# A minibinder against ATP synthase subunit delta

The target, ATP synthase subunit delta: MNEGKISVRYARAILNLAKNKGIEDAVYKEMFVLSDNLTHYAKDFKTAFAHPDITEENKKRLFKLAVGNTISSFTSQSIDFIVEKKRSSFMLRIALMYQTLYQIEHNIIISNVISAKELDKKTLDKIKAFASKTFDASVELVSTIDPDLIGGFILDIANQRLDASIKGKLNNIRKIVY

The starting minibinder, 78 residues long: SEAERRREALREMQRRFGVPEEFVERLVEGFAAAREDPAGAEGVYRILRELARRHPEADDVVLLLEARVWRIVEELAQ

The two are predicted to dock like this:
């Protein structure tokens, strides 16, 4: 079986069930946290899952830890089902696919904001509002810190780049003088 | 510094998974010792056993931290 098809099948089923219960947004947030922790601590989780003494109950608990203390019963049961079906190795991909399917259905565009320092909430809200209006979509921002920027920010969205950094403005001045 | 980066990394793990504050510095020191000598891993296991005993709600993060000790010991054995 193609491993990509397995992840899509599980994610689609979970999303459809969550929609029927009216909790697909809460589950979306939980899937983001799950995937973020499995990625950020990938070496630790990989080592734990490979331990010779690991039990199914241990695997379930570790995945639920990766979602956090306020895990919904729905997501807890979804994790149990995936582990019981021996699909633990697909967990990260299932979580990422759920997010992708949710984003498609809700017209959500993910945009990367690159800045020298963390931007405050007011600035991020303005960037989000501008991008949402420009692309007629719900925009979610992902922040990246690049200390090499002098100031300002770069916005990568929908295959376009808006460079409002001081570094970019200096480069534009160079091009004009040519 | 490296010690500050390792402390901050463990504090981020604390925030995400709920490691009790009183154990953070002991774990930083314990992991540092384990990276120098595999015998130092015993010290970390003692800290984790105490953590699990005093904070049963943290038993899941103990499993993850035990995996980290295993990884460090395996890397030193290479």
């Amino acid at each position: 079986m193609n491993e990509g098809k397995i992840s899509v099948r599980y994610a689609r089923a979970i999303l459809n069930l969550a929609k029927n219960k009216g909790i697909e947004d809460a589950v979306y947030k939980e899937m983001f946290v799950l995937s973020d922790n499995l990625t950020h601590y990938a070496k630790d989780f990989k080592t734990a899952f490979a331990h010779p003494d690991i039990t199914e109950e241990n695997k379930k608990r570790l995945f639920k830890l990766a979602v956090g203390n306020t895990i919904s019963s729905f997501t807890s049961q979804s994790i149990d089902f995936i582990v019981e079906k021996k699909r633990s190795s697909f967990m990260l991909r299932i979580a990422l696919m759920y997010q992708t399917l949710y984003q498609i259905e809700h017209n959500i565009i993910i945009s990367n904001v690159i800045s020298a320092k963390e931007l405050d909430k007011k600035t991020l809200d303005k960037i989000k509002a501008f991008a949402s209006k420009t692309f007629d979509a719900s925009v979610e921002l992902v922040s990246t810190i690049d200390p090499d920027l002098i100031g300002g920010f770069i916005l990568d969205i929908a295959n376009q780049r808006l460079d409002a950094s001081i570094k970019g403005k200096l480069n534009n001045i160079r091009k004009i003088v040519y | 510094s490296e010690a500050e980066r390792r402390r901050e990394a463990l504090r981020e793990m604390q925030r995400r998974f709920g490691v009790p504050e009183e154990f953070v510095e002991r774990l930083v020191e314990g992991f540092a010792a384990a990276r120098e000598d595999p015998a130092g891993a015993e010290g970390v296991y003692r800290i984790l056993r105490e953590l699990a005993r005093r904070h049963p709600e943290a038993d899941d993060v103990v499993l993850l931290l035990e995996a980290r000790v295993w990884r460090i010991v395996e890397e030193l054995a290479q």

The site was a helical surface of the target, where Tyr41, Phe45, Leu62 and Leu65 formed a hydrophobic patch bordered by the charges of Asp36, Asp44 and Arg61. The binder met it with Met13, Arg16 and Phe17 from helix 1, and Asp59, Asp60, Leu63, Leu64, Ala67, Arg68 and Arg71 from helix 4.

All structures and binding effects here were computed, and none should be taken as an experimental finding. Each round was built on and compared with the working design, the best sequence up to that point.

## The hydrophobic patch

Round 1 tested arginine in place of Leu64 with phenylalanine in place of Arg68, and the prediction for binding was strongly unfavorable. Leu64 had rested against the target's Asp44, Phe45 and Leu65, while Arg68 formed a salt bridge with that same aspartate. The variant could not be placed reliably on the target. Burying a charge and removing an ion pair could each have contributed.

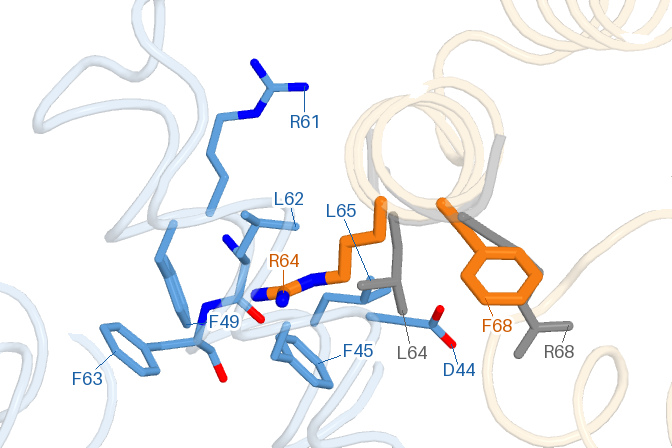
Arg64 and Phe68 overlaid on the earlier pose near target Asp44, Phe45 and Leu65, with old side chains gray, new ones orange and target residues blue. The close-ups each come from a single predicted structure, whose polar contacts are dashed; some don't hold up in repeat predictions, and the text doesn't count them.

In round 2, with isoleucine in place of Met13 and leucine in place of Phe17, the predicted interaction was greatly weakened. Met13 had leaned on target Tyr41, and Phe17 had nestled among target Asn37, Tyr41, Phe45 and Leu65. No convincing binding mode remained. Both replacements were hydrophobic, which suggested that shape mattered at one or both positions.

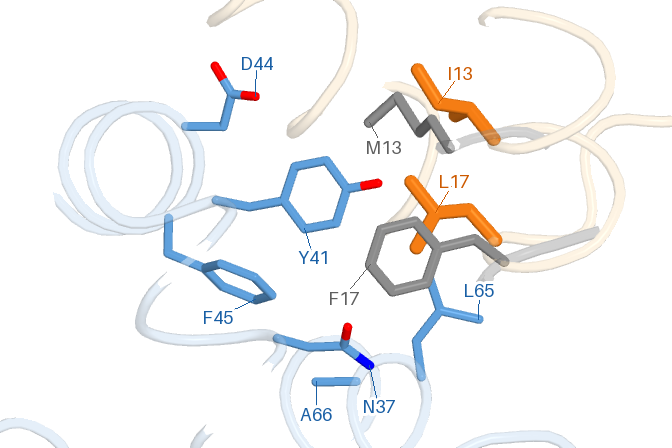
Ile13 and Leu17 on the binder, with target Asn37, Tyr41, Phe45 and Leu65.

Round 3 put tyrosine in place of Phe17 and valine in place of Leu64, and the modelled interaction suffered badly. The original residues had both covered target Phe45 and Leu65, whereas the variant's position was uncertain. Either the added hydroxyl or valine's shorter reach might have spoiled that packing.

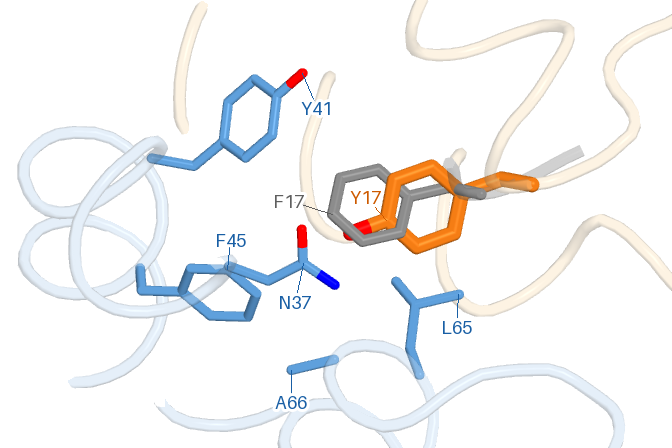
The Tyr17 substitution superimposed on the earlier pose, beside target Asn37, Tyr41, Phe45 and Leu65.

For serine in place of Leu63, in round 4, the computed verdict was strongly unfavorable. Leu63 had lain against target Asn58 and Leu62, and without it no dependable complex emerged. A small polar side chain probably could not supply the nonpolar cover that target Leu62 had received.

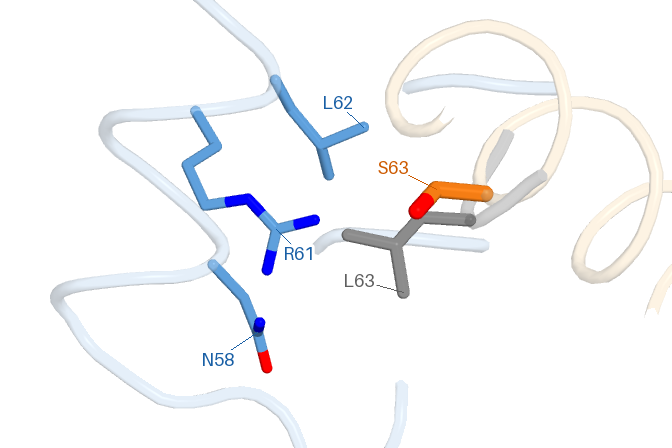
The Ser63 substitution laid over the earlier pose, with target Asn58, Arg61 and Leu62.

In round 5, with tyrosine in place of Phe17 on its own, predicted binding was much weakened. Phenylalanine's seat among the target's aromatic rings gave way to an uncertain placement, so this substitution could have sufficed to sink round 3. The pocket presumably lacked either room or a hydrogen-bonding partner for the hydroxyl.

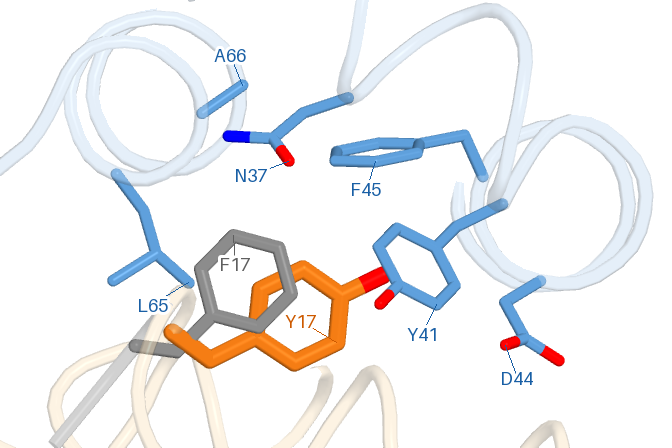
The Tyr17 substitution with target Asn37, Tyr41, Phe45, Leu65 and Ala66.

## The border of the patch

Round 6 put tyrosine in place of Glu12, and the predicted interaction was essentially unaffected. Glu12 had grazed target His40 and Tyr41, and the new ring only brushed Tyr41, apparently too peripheral to add much. Elsewhere, binder Arg71 met target Thr47 and approached the like charge of target Lys43. Binder Arg16 lost touch with target His40, and binder Asp60 lost its salt bridge to target Arg61. The substitution was not kept.

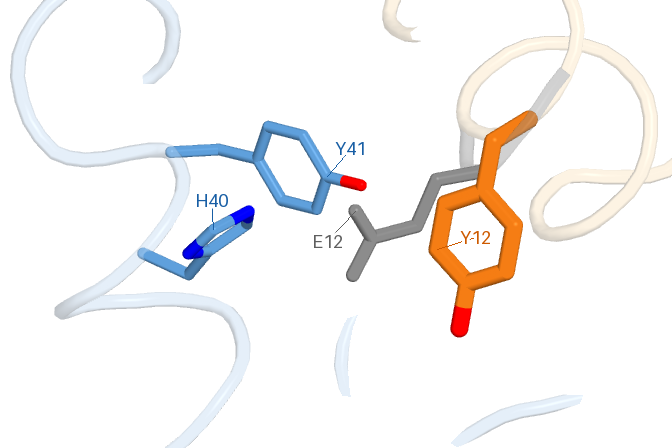
The Tyr12 substitution beside target His40 and Tyr41.

Round 7 evaluated methionine in place of Arg16 with glutamate in place of Asp60, and the prediction was strongly unfavorable. Arg16 had paired with target Asp36, hydrogen-bonded to target Asn37 and lain along target His40 and Tyr41. Asp60 had bridged to target Arg61 and touched target Leu65. The variant had no trustworthy pose. Methionine can make neither of arginine's polar contacts, making it the likelier culprit, though it was not tested alone.

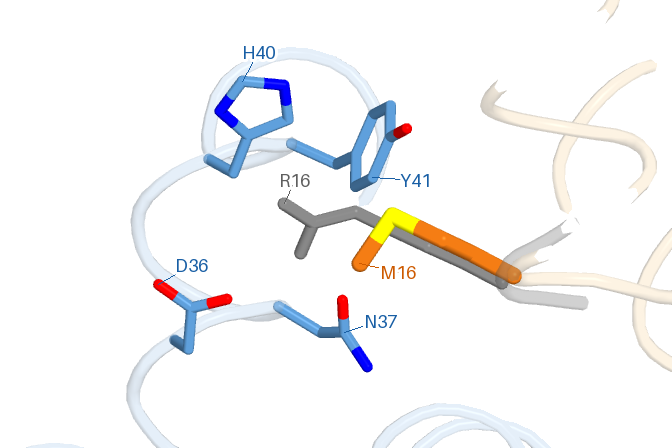
The Met16 substitution overlaid on the earlier pose, with target Asp36, Asn37, His40 and Tyr41.

In round 8, with leucine in place of Ala67 and phenylalanine in place of Arg68, the modelled interaction was severely weakened. Ala67 had fitted against target Thr47 and Ala48, and Arg68 had paired with target Asp44. No clear docking survived, perhaps through crowding by leucine, loss of the salt bridge, or both.

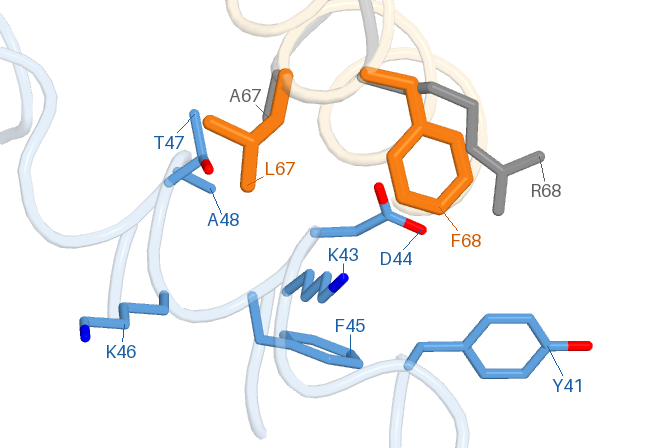
Binder Leu67 and Phe68 superimposed on the earlier pose, near target Asp44, Thr47 and Ala48.

Round 9 put isoleucine in place of Phe17 and valine in place of Ala67, and predicted binding suffered heavily. The ring's contacts around target Phe45 and the methyl group's fit at target Thr47 and Ala48 had no reliable counterparts in the variant. Both new residues are beta-branched, which may have strained the helices or their packing, but their effects could not be separated.

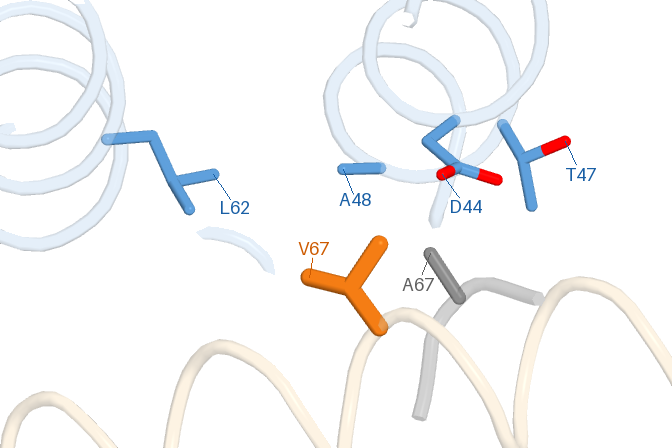
The Val67 substitution with target Asp44, Thr47, Ala48 and Leu62.

## In and around the two contact helices

Round 10 tested phenylalanine in place of Gln14, and the prediction was favorable. Neither residue at this helix 1 position made a persistent contact with the target. Elsewhere, binder Arg16 lost its contact with target His40, and binder Asp60 its salt bridge to target Arg61, so the contacts did not explain the gain. Phe14 entered the working design.

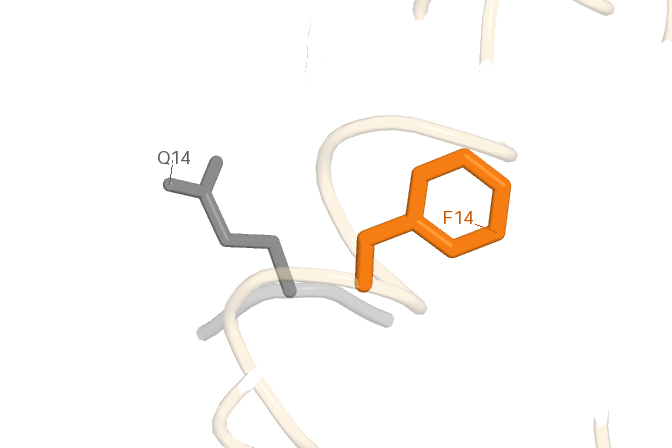
The Phe14 substitution, with no target residue near enough to be drawn.

In round 11, with arginine in place of Leu64 alone, the computed interaction was greatly weakened. Leucine had sat against target Asp44, Phe45 and Leu65, but the arginine variant found no convincing seat. Even with an aspartate nearby, this spot seemed too hydrophobic or too confined for a long, charged side chain.

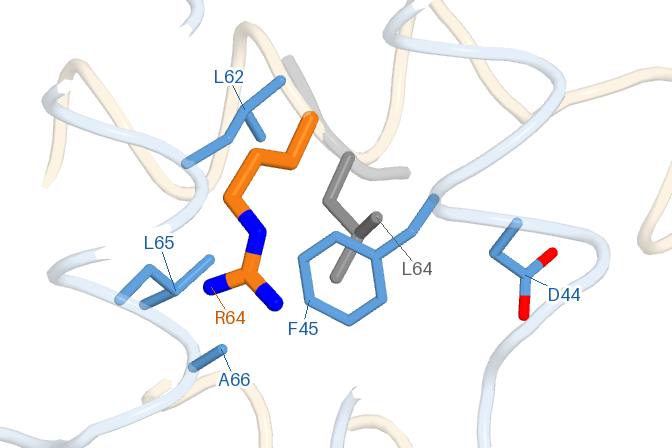
The Arg64 substitution laid over the earlier pose, among target Asp44, Phe45, Leu62 and Leu65.

Round 12 put glutamate in place of Asp60, and the predicted interaction was little affected. In the working design, Asp60 touched only target Leu65. The longer glutamate kept that contact and regained the salt bridge to target Arg61, so that ion pair appeared to be worth little, as is common where water competes. Aspartate stayed, and suspicion for round 7 fell further on Met16.

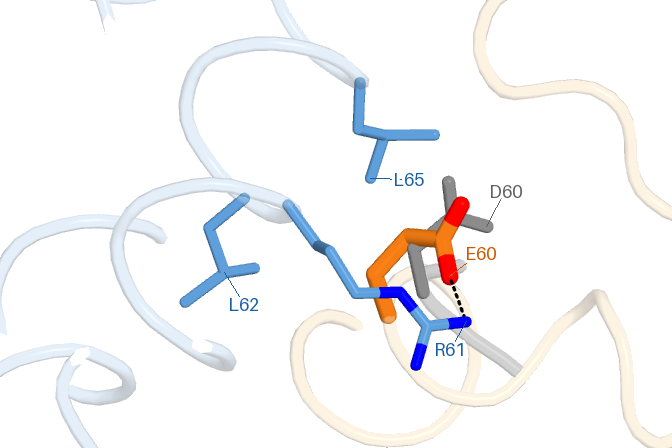
The Glu60 substitution with target Arg61, Leu62 and Leu65.

For glycine in place of Glu12 with asparagine in place of Met13, in round 13, the computed verdict was strongly unfavorable. Glu12 had only skimmed target Tyr41, whereas Met13 had packed against it. The variant's placement was unresolved. Asparagine may have been a poor partner for the ring, and glycine may have loosened helix 1.

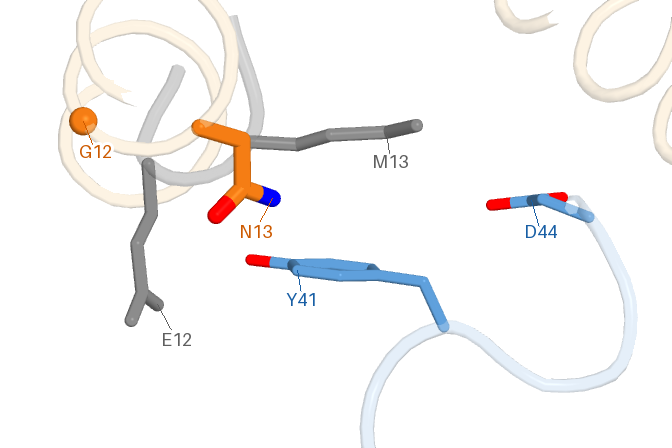
Binder Gly12 and Asn13, with target Tyr41 and Asp44.

In round 14, with histidine in place of Phe17, predicted binding was much weakened. The fit against target Asn37, Tyr41, Phe45 and Leu65 gave way to no well-defined complex. Taken with tyrosine, this suggested that an aromatic ring was not enough and that the pocket preferred a nonpolar one.

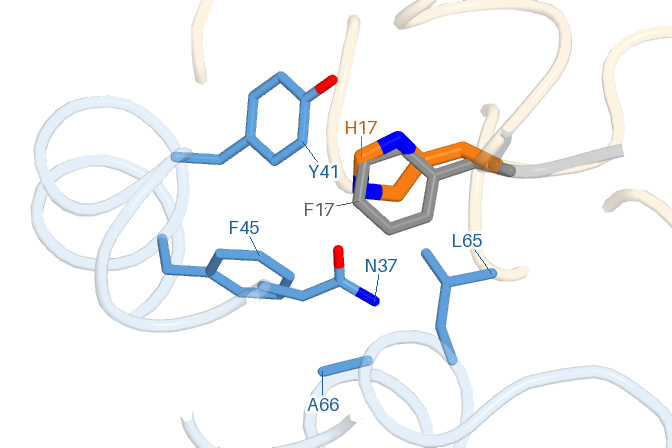
The His17 substitution overlaid on the earlier pose, with target Asn37, Tyr41, Phe45 and Leu65.

## Helix 4 opposite target Arg61 and Asp44

Round 15 put glycine in place of Asp60 and lysine in place of Arg68, and the predicted interaction benefited greatly. Asp60 had rested on target Leu65, while glycine only grazed target Arg61, Leu62 and Leu65, and binder Asp59 now packed against target Arg61. Lys68 retained arginine's packing and salt bridge with target Asp44. Removing the side chain at position 60 may have let the helix settle more snugly. Both substitutions were carried forward.

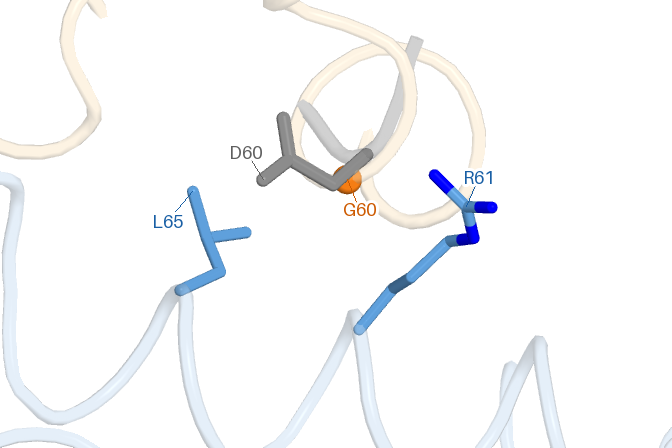
The Gly60 substitution opposite target Arg61 and Leu65.

Round 16 evaluated arginine in place of Lys68, and the prediction was neutral. Both residues lay against target Asp44 and formed a salt bridge with it, so either positive side chain seemed to serve. Because the gain survived this reversal, the credit for round 15 appeared to belong to Gly60. The working design kept lysine.

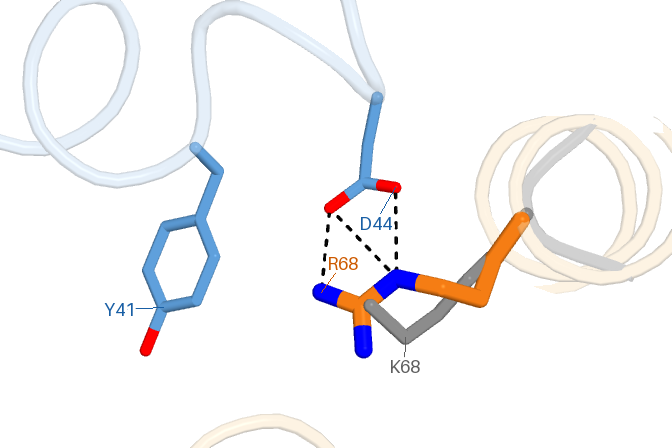
The Arg68 substitution with target Tyr41 and Asp44.

## The whole interface

The best design carried Phe14, Gly60 and Lys68, and was predicted to bind far better than the start, with a confidently modelled interface.

Its sequence: SEAERRREALREMFRRFGVPEEFVERLVEGFAAAREDPAGAEGVYRILRELARRHPEADGVVLLLEAKVWRIVEELAQ

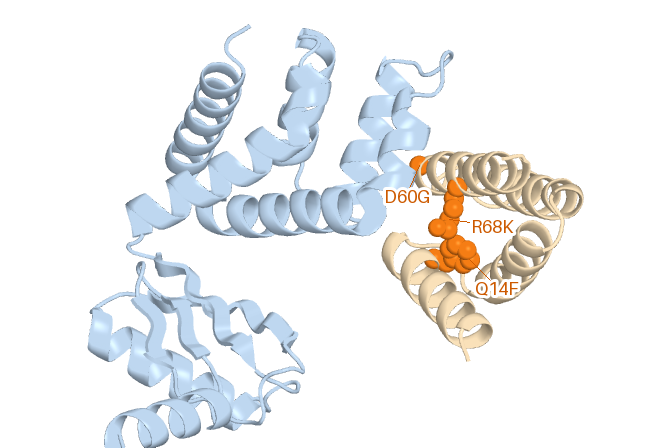
The final complex, with the target pale blue, the binder pale orange and side chains that differ from the start as orange spheres.

The predictions favored a closely fitted hydrophobic center on the binder: phenylalanine at 17 and leucine at 64 over target Phe45 and Leu65, and leucine at 63 against target Leu62. Each was sensitive to a single polar or charged substitution. In the final model, binder Met13 extended the packing to target Tyr41 and Asp44, binder Val61 to target Leu65, and binder Ala67 and Trp70 to target Thr47.

Around that center, the favored design matched the target's charges, with binder Arg16 facing Asp36, Asp59 facing Arg61, and Arg71 plus lysine or arginine at 68 facing Asp44. The case for keeping Met13, Arg16, Ala67 and a positive charge at 68 rested on paired substitutions and was less certain.

The predictions also preferred glycine to an acidic side chain at 60 and, for unexplained reasons, phenylalanine at 14. Above all, they argued against adding polarity to the hydrophobic center, even a single hydroxyl.